The starting design is a nanobody that sits across loops and a helix of a DRTGG domain-containing protein from Erysipelotrichaceae.

Target: MKLKQLLQLIDGTALTPYDENQEFNYVFASDLMSDVLALVQKDSDQTVLVTGLCNAQSLRTADMLDIGTVLYVRDKHVSDEDLQLAESMGLTLLATRCTMYETCGLLYGHGLKPVEKA

Starting nanobody: EVQLVESGGGVVQPGGSLRLSCAASGSIGSIIKMAWYRQAPGKQRELVALIYISGPTFSADSVKGRFTISRVNAKDTVYLQMNSLRPEDTALYYCYMLIYSGGRYGNYWGQGTLVTVSS

Computed backbone of the complex, before any changes:
């Protein structure tokens, strides 16, 4: 799924510069970053991290794992400092008004797969 | 509804200067950042420069030292001063704003202003 299609599907907004043609095959959704660290072991460049944890911890976790794209649910406000951090790391940061369940349902129902266990 | 209107595009010789402006109108919430993007024929749209409402700026490496983004306090207006223009700067230039209002983010784009650098 291309980023342009993903944004249309989730009624989303890009918070950082983005490549409309970036492709994704996997989703990992969690508010617990220790689970992200433990379970996203491969294909991180094709993975969207979906989270309600709208702060630097999720951004640093994504950066550590080379997860290039983070999607925040419920359009929670992100500080200017955290937006600048995401940009300095080269992360694509997205937001949706959808809840976690709605977001996961839309993405799963349109062909994005759960991450494979290492 | 937020509307962005660009102006200041035109034809200029290599080494010349142009100043682009963009004004936001309508029911404007909290502007988070403003930017200029450009798209040359057959190329992907690229970020040229951005400014956070809080002050920090960024410019693409291809325009550093030549282009300066700025805004006017108390106005929802952003500028791009383009100096030492080159033929490769020829593109359609788009104004962009990220706005947070009513608990929602929104991306807003102008229709673009054409800059042509040729002799």
């Amino acid at each position: 799924m291309k980023l342009k299609q993903l944004l249309q599907l989730i009624d989303g907004t890009a918070l950082t510069p983005y490549d409309e043609n970036q492709e994704f095959n996997y989703v990992f959704a969690s508010d617990l970053m220790s689970d992200v660290l433990a379970l996203v072991q491969k294909d991180s460049d094709q993975t969207v991290l979906v989270t309600g944890l709208c702060n630097a911890q999720s951004l640093r976790t994504a950066d550590m794992l080379d997860i290039g794209t983070v999607l925040y649910v419920r359009d929670k406000h992100v500080s200017d400092e955290d937006l600048q951090l995401a940009e300095s790391m080269g992360l694509t940061l997205l937001a949706t008004r959808c809840t976690m369940y709605e977001t996961c349902g839309l993405l799963y129902g349109h062909g994005l797969k759960p991450v494979e266990k290492a | 509804e937020v509307q962005l209107v660009e102006s200041g595009g035109g034809v200029v010789q290599p080494g010349g200067s142009l100043r682009l402006s963009c004004a936001a109108s309508g029911s404007i919430g909290s502007i988070i950042k403003m930017a200029w993007y450009r798209q040359a024929p057959g190329k992907q749209r690229e970020l040229v420069a951005l400014i956070y409402i809080s002050g920090p700026t960024f410019s693409a490496d291809s325009v550093k030292g030549r282009f300066t983004i700025s805004r006017v306090n108390a106005k929802d207006t952003v500028y791009l001063q383009m100096n030492s223009l080159r033929p490769e700067d020829t593109a359609l230039y788009y104004c962009y704003m990220l706005i947070y209002s009513g608990g929602r983010y929104g991306n807003y784009w102008g229709q673009g202003t054409l800059v042509t650098v040729s002799s």

All structures and binding effects here are computed, not measured, and may be mistaken. Numbering runs sequentially along each chain, without an antibody scheme.

In CDR3, Tyr100 and Tyr105 meet the target loop around Asp75. In CDR2, Tyr52 rests against the target helix bearing Leu83, Gln84 and Glu87, while Lys33 of CDR1 forms a salt bridge with that glutamate.

## Round 1: P56T/F58V

In CDR2, Pro56 touches target Gln84, and Phe58 has no lasting contact. Compared with the start, P56T/F58V produces tighter predicted binding and becomes the baseline. Thr56 still touches Gln84, which gains a hydrogen bond from binder Ser54. The loop may settle more comfortably, though neither mutation can be credited alone.

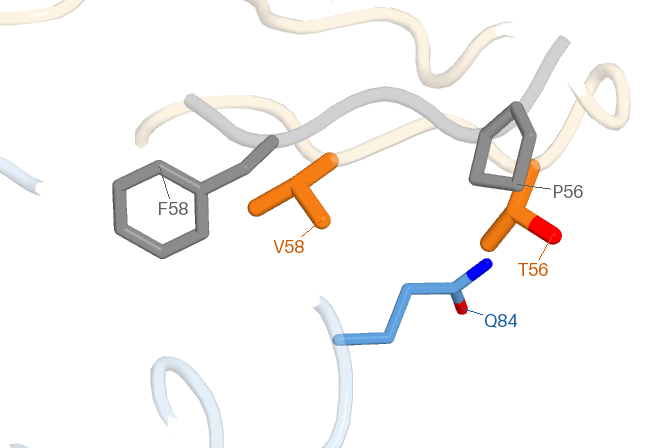
P56T/F58V beside target Gln84, with old side chains gray, new ones orange and target residues blue. Only one of the repeated predictions is pictured each time, with dashes for its possible hydrogen bonds; a bond that most other predictions lack is treated as absent in the text.

## Round 2: N107S

Asn107 in CDR3 hydrogen-bonds to the backbone of target Ala14. With N107S installed, the nanobody is predicted to be a superior binder, and the mutation is kept. Ser107 finds no stable partner, but the pose shifts: binder Ile32 meets target Leu15 and Leu83, and binder Lys33 loses its salt bridge. The benefit is probably indirect.

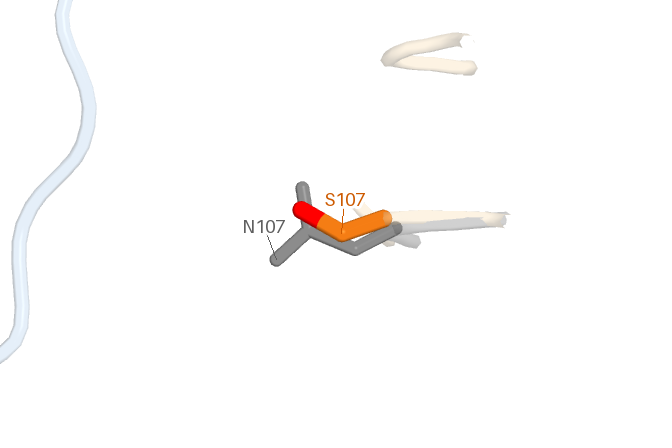
N107S, with the old binder overlaid on the new pose.

## Round 3: L98P

Leu98 in CDR3 grazes target Thr13, Ala14 and Leu15. In the prediction, L98P greatly underperforms the baseline and is dropped. Pro98 holds no contact, and CDR2 loses contacts too. Proline restricts the backbone and lacks an amide hydrogen, so it may distort the base of CDR3.

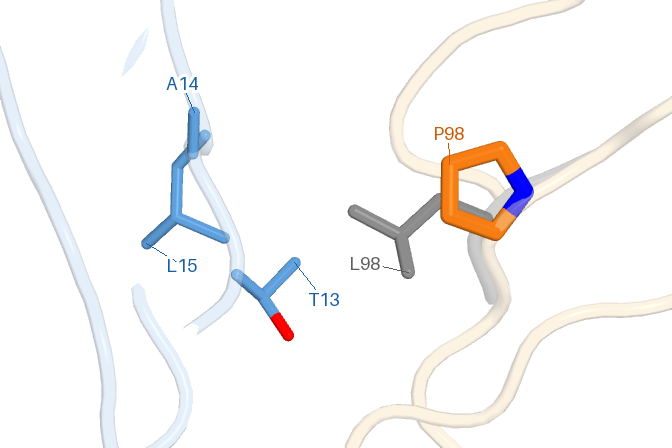
L98P near target Thr13, Ala14 and Leu15.

## Round 4: S54D/Y100R

Binder Ser54 hydrogen-bonds to target Glu87, while binder Tyr100 bonds to the target's Asp75 backbone and leans on His77. Modelled engagement by S54D/Y100R wanes sharply, so the baseline stands. No reliable pose emerges. Placing aspartate near an acid could hurt, as could losing the ring.

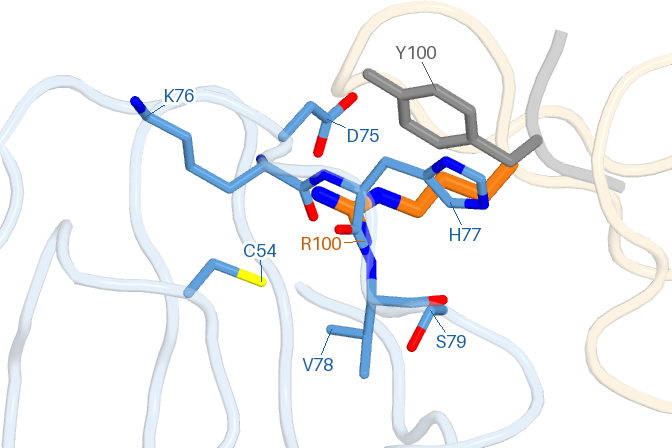
Y100R overlaid on the baseline pose, near target Asp75, Lys76 and His77.

## Round 5: R104H

Arg104 in CDR3 lies near another positive charge, target Arg97. R104H produces predicted binding about equivalent to the baseline's and is not adopted. His104 hydrogen-bonds to target Asp75. Swapping repulsion for a bond brings no clear gain, perhaps because water weakens both.

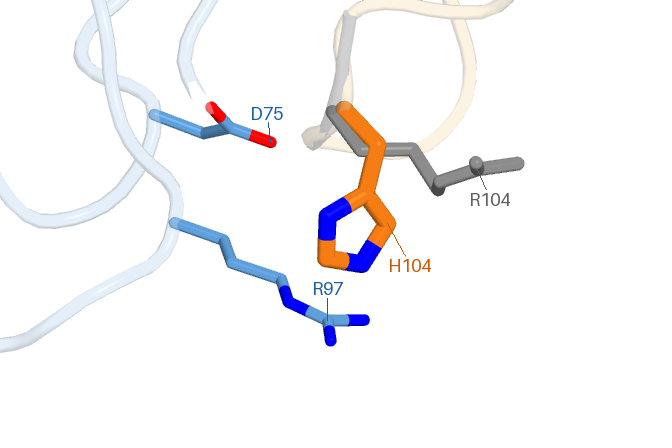
R104H with target Asp75 and Arg97.

## Round 6: I31F/Y105K

Binder Ile31 has no regular partner, whereas Tyr105 nestles among target Leu15, Asp75, Lys76 and Ala95 and bonds to the target backbone. With I31F/Y105K installed, the binder is expected to be far inferior, and both are discarded. The variant cannot be placed with confidence, plausibly because lysine cannot replace the ring's broad packing surface.

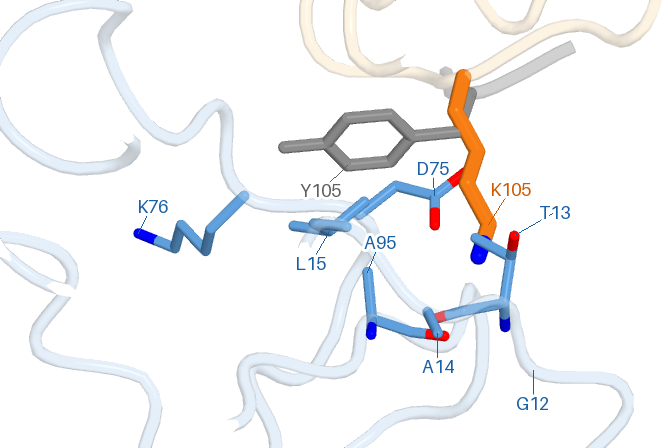
Y105K overlaid on the baseline pose, near target Leu15, Asp75 and Ala95.

## Round 7: S30I/Y52R

Binder Ser30 hydrogen-bonds to target His77, and binder Tyr52 now lies along target Leu15, Thr16 and Pro17. S30I/Y52R is computed to fall far short of the baseline, which stays. Its pose is uncertain. Isoleucine cannot make serine's hydrogen bond, and arginine may suit that largely nonpolar stretch poorly.

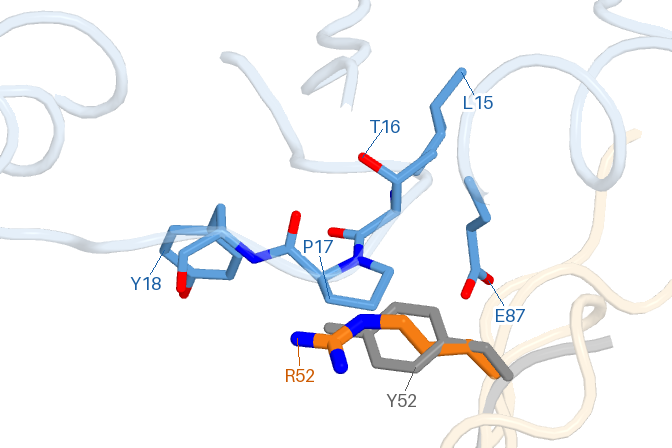
Y52R overlaid on the baseline pose, near target Leu15, Thr16 and Pro17.

## Round 8: I32L/Y52M

Binder Ile32 touches target Leu15 and Leu83, while binder Tyr52 supplements its packing with a bond to the target's Thr16 backbone. Predicted engagement by I32L/Y52M falls steeply, and the pair is set aside. Leu32 only brushes Leu15, and Met52 reaches target Pro17 and Glu87 without that bond. Hydrophobicity alone seems insufficient here.

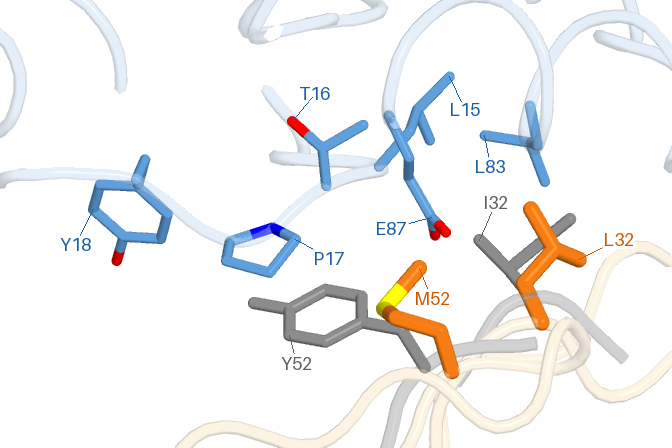
I32L/Y52M with target Leu15, Pro17, Leu83 and Glu87.

## Round 9: S30N/Y105D

Binder Ser30 and Tyr105 both hydrogen-bond to the target loop containing His77. Relative to the baseline, S30N/Y105D produces much looser predicted binding and is rejected. No dependable pose results. Aspartate may leave the ring's space unfilled while being costly to remove from water.

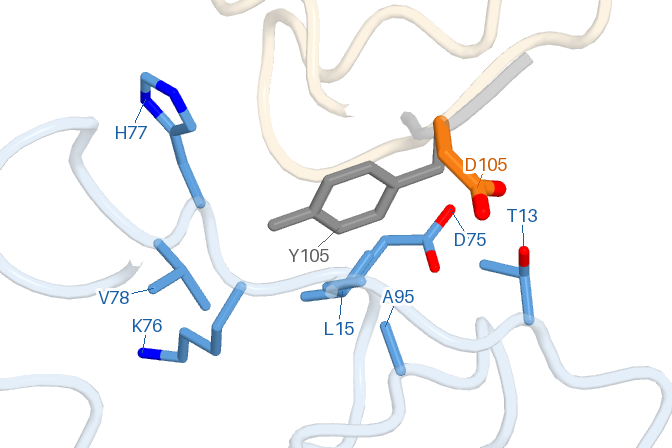
Y105D overlaid on the baseline pose, near target Leu15, Asp75 and Val78.

## Round 10: Y100R

Binder Tyr100, which contacts target His77 and the Asp75 backbone, now changes alone. With Y100R installed, the model gives a greatly inferior binder, so tyrosine stays. Arg100 keeps both contacts, but the pose moves and binder Ile32 leaves target Leu15 and Leu83. The local contacts do not explain the loss; the rigid ring may help orient the nanobody.

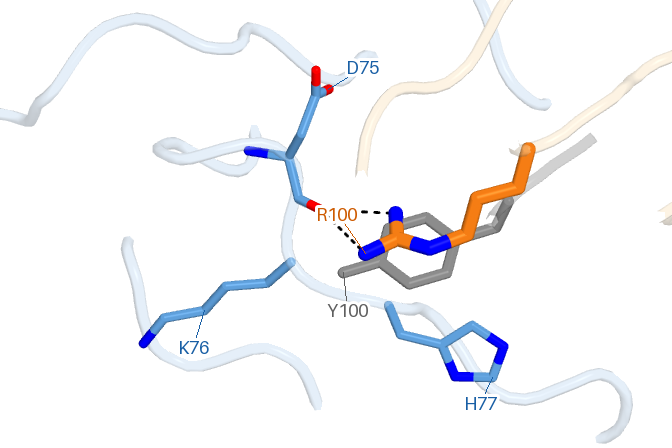
Y100R beside target Asp75, Lys76 and His77.

## Round 11: I32D/K33I

In CDR1, Ile32 rests on target Leu15 and Leu83, and Lys33 bonds to the backbone of target Ala14. I32D/K33I is predicted to outperform the baseline and replaces it. Asp32 hydrogen-bonds to target His77 while touching Leu83, and Ile33 skims Leu15. In the shifted pose, binder Tyr52 returns to target Leu83 and Gln84, and binder Leu50 meets target Pro17. The new polar bond may favor this seating, but the mutations' contributions cannot be separated.

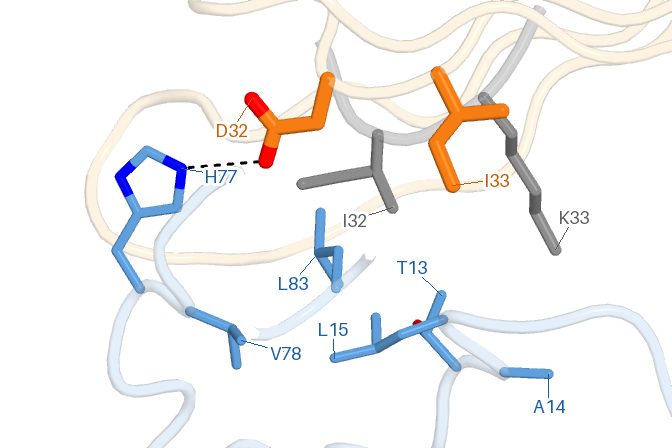
I32D/K33I with target Ala14, Leu15, His77 and Leu83.

## Round 12: Y52W/Y100D

Binder Tyr52 lies on the target helix, and Tyr100 against target His77. Computed engagement by Y52W/Y100D weakens greatly, leaving the baseline in place. The pose is unresolved. Tryptophan may crowd the helix, or aspartate may be repelled by target Asp75.

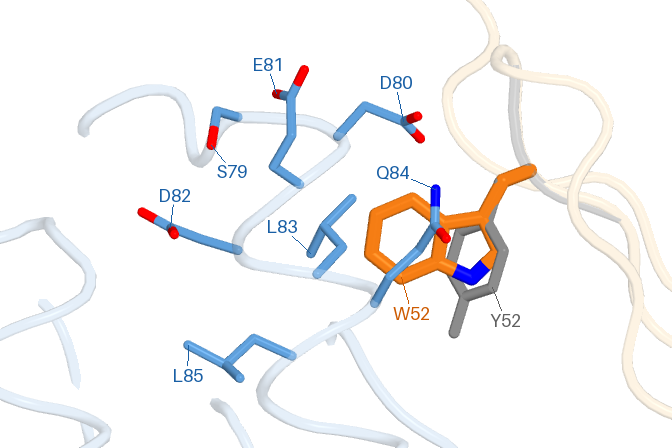
Y52W overlaid on the baseline pose, near target Asp80, Leu83 and Gln84.

## Round 13: Y105R/S107Y

Binder Tyr105 fits among target Thr13, Leu15, His77 and Ala95, while binder Ser107 just reaches target Thr13 and Ala14. Y105R/S107Y produces far looser modelled binding than the baseline and is not kept. There is no trustworthy pose to inspect, but a charge replacing the ring is again a plausible cause.

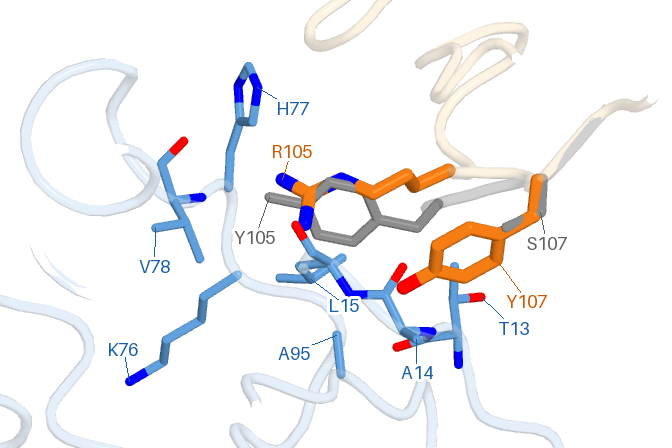
Y105R/S107Y overlaid on the baseline pose, near target Thr13, Leu15 and His77.

## Round 14: D32I/V58R

Binder Asp32 bonds to target His77, and binder Val58 now touches target Glu87. With D32I/V58R installed, the binder is predicted to be inferior, so the baseline holds. Ile32 regains target Leu15 but lacks the His77 bond, Arg58 merely grazes target Tyr18, and binder Tyr52 slides off target Leu83 and Gln84. This reversal suggests that position 32 helps select the pose.

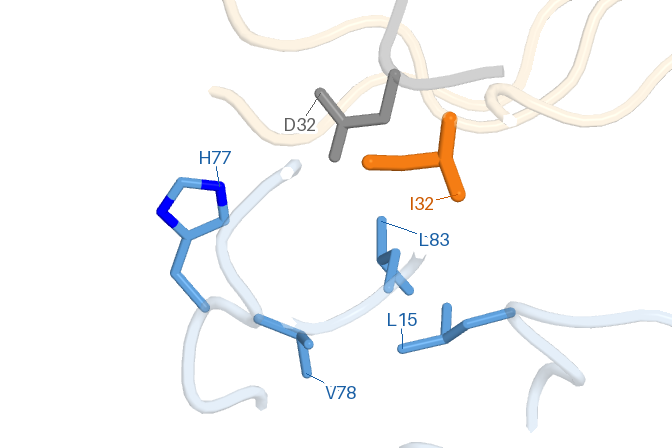
D32I with target Leu15, His77, Val78 and Leu83.

## Round 15: L50V/Y105G

Binder Leu50 touches target Pro17, and binder Tyr105 spans the target's Leu15 and His77 loops. L50V/Y105G is expected to underperform the baseline and is dropped. Val50 loses its contact, and Gly105 makes only a backbone bond to target Thr13. As the pose shifts, binder Tyr37 and Tyr96 meet target Pro17 and Thr16, possibly cushioning the loss.

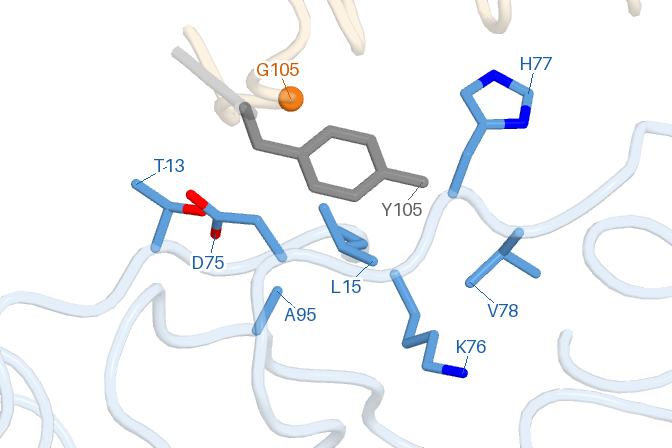
Y105G among target Thr13, Leu15, His77 and Ala95.

## Round 16: Y100Q/S107R

Binder Tyr100 bonds to the target's Asp75 backbone, while binder Ser107 makes only glancing contact. Predicted engagement by Y100Q/S107R wanes steeply, and neither mutation is retained. Arg107 gains hydrogen bonds and a salt bridge to target Asp75, but Gln100 loses the backbone bond, and the shifted pose separates binder Asp32 from target His77. The added contacts apparently cannot offset that disruption.

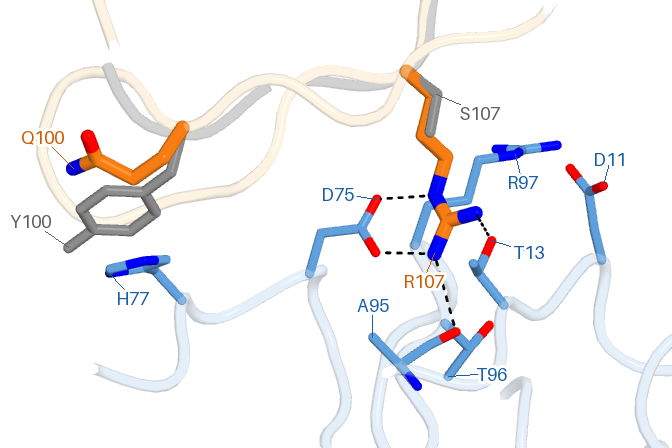
Y100Q/S107R near target Thr13, Asp75, His77 and Ala95, with the old binder overlaid on the new pose.

## The resulting design

The best design carries I32D/K33I/P56T/F58V/N107S. It is predicted to bind far better than the start, with a confidently modelled interface.

Final nanobody: EVQLVESGGGVVQPGGSLRLSCAASGSIGSIDIMAWYRQAPGKQRELVALIYISGTTVSADSVKGRFTISRVNAKDTVYLQMNSLRPEDTALYYCYMLIYSGGRYGSYWGQGTLVTVSS

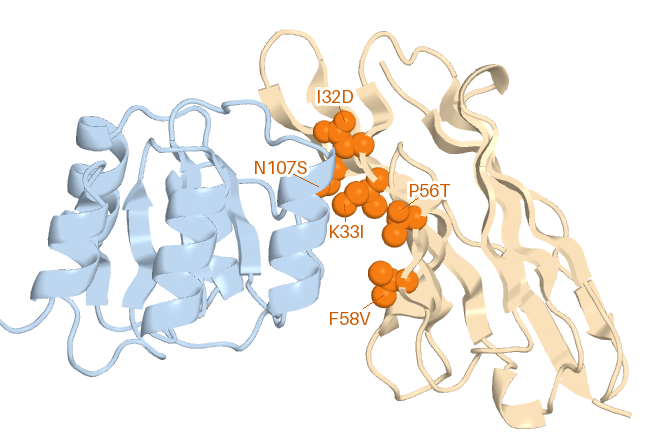
The whole final complex, with the target pale blue, the binder pale orange and side chains that differ from the start as orange spheres.

The predictions favor tyrosines as the binder's anchors: Tyr105 between the target's Leu15 and His77 loops, Tyr100 against target His77 and the Asp75 backbone, and Tyr52 on target Leu83 and Gln84. The evidence is most direct for Tyr100, the only one replaced alone.

Around them, the favored design has small polar side chains, with Asp32 bonding to target His77, Ser54 to target Asp80 and Gln84, and Thr56 to Gln84. Its nonpolar Leu50 and Leu98 cover target Pro17 and Leu15, and position 107 stays small. The predictions argue against proline at binder position 98, against exchanging the anchoring tyrosines for charged residues, and against adding contacts at the expense of the overall seating.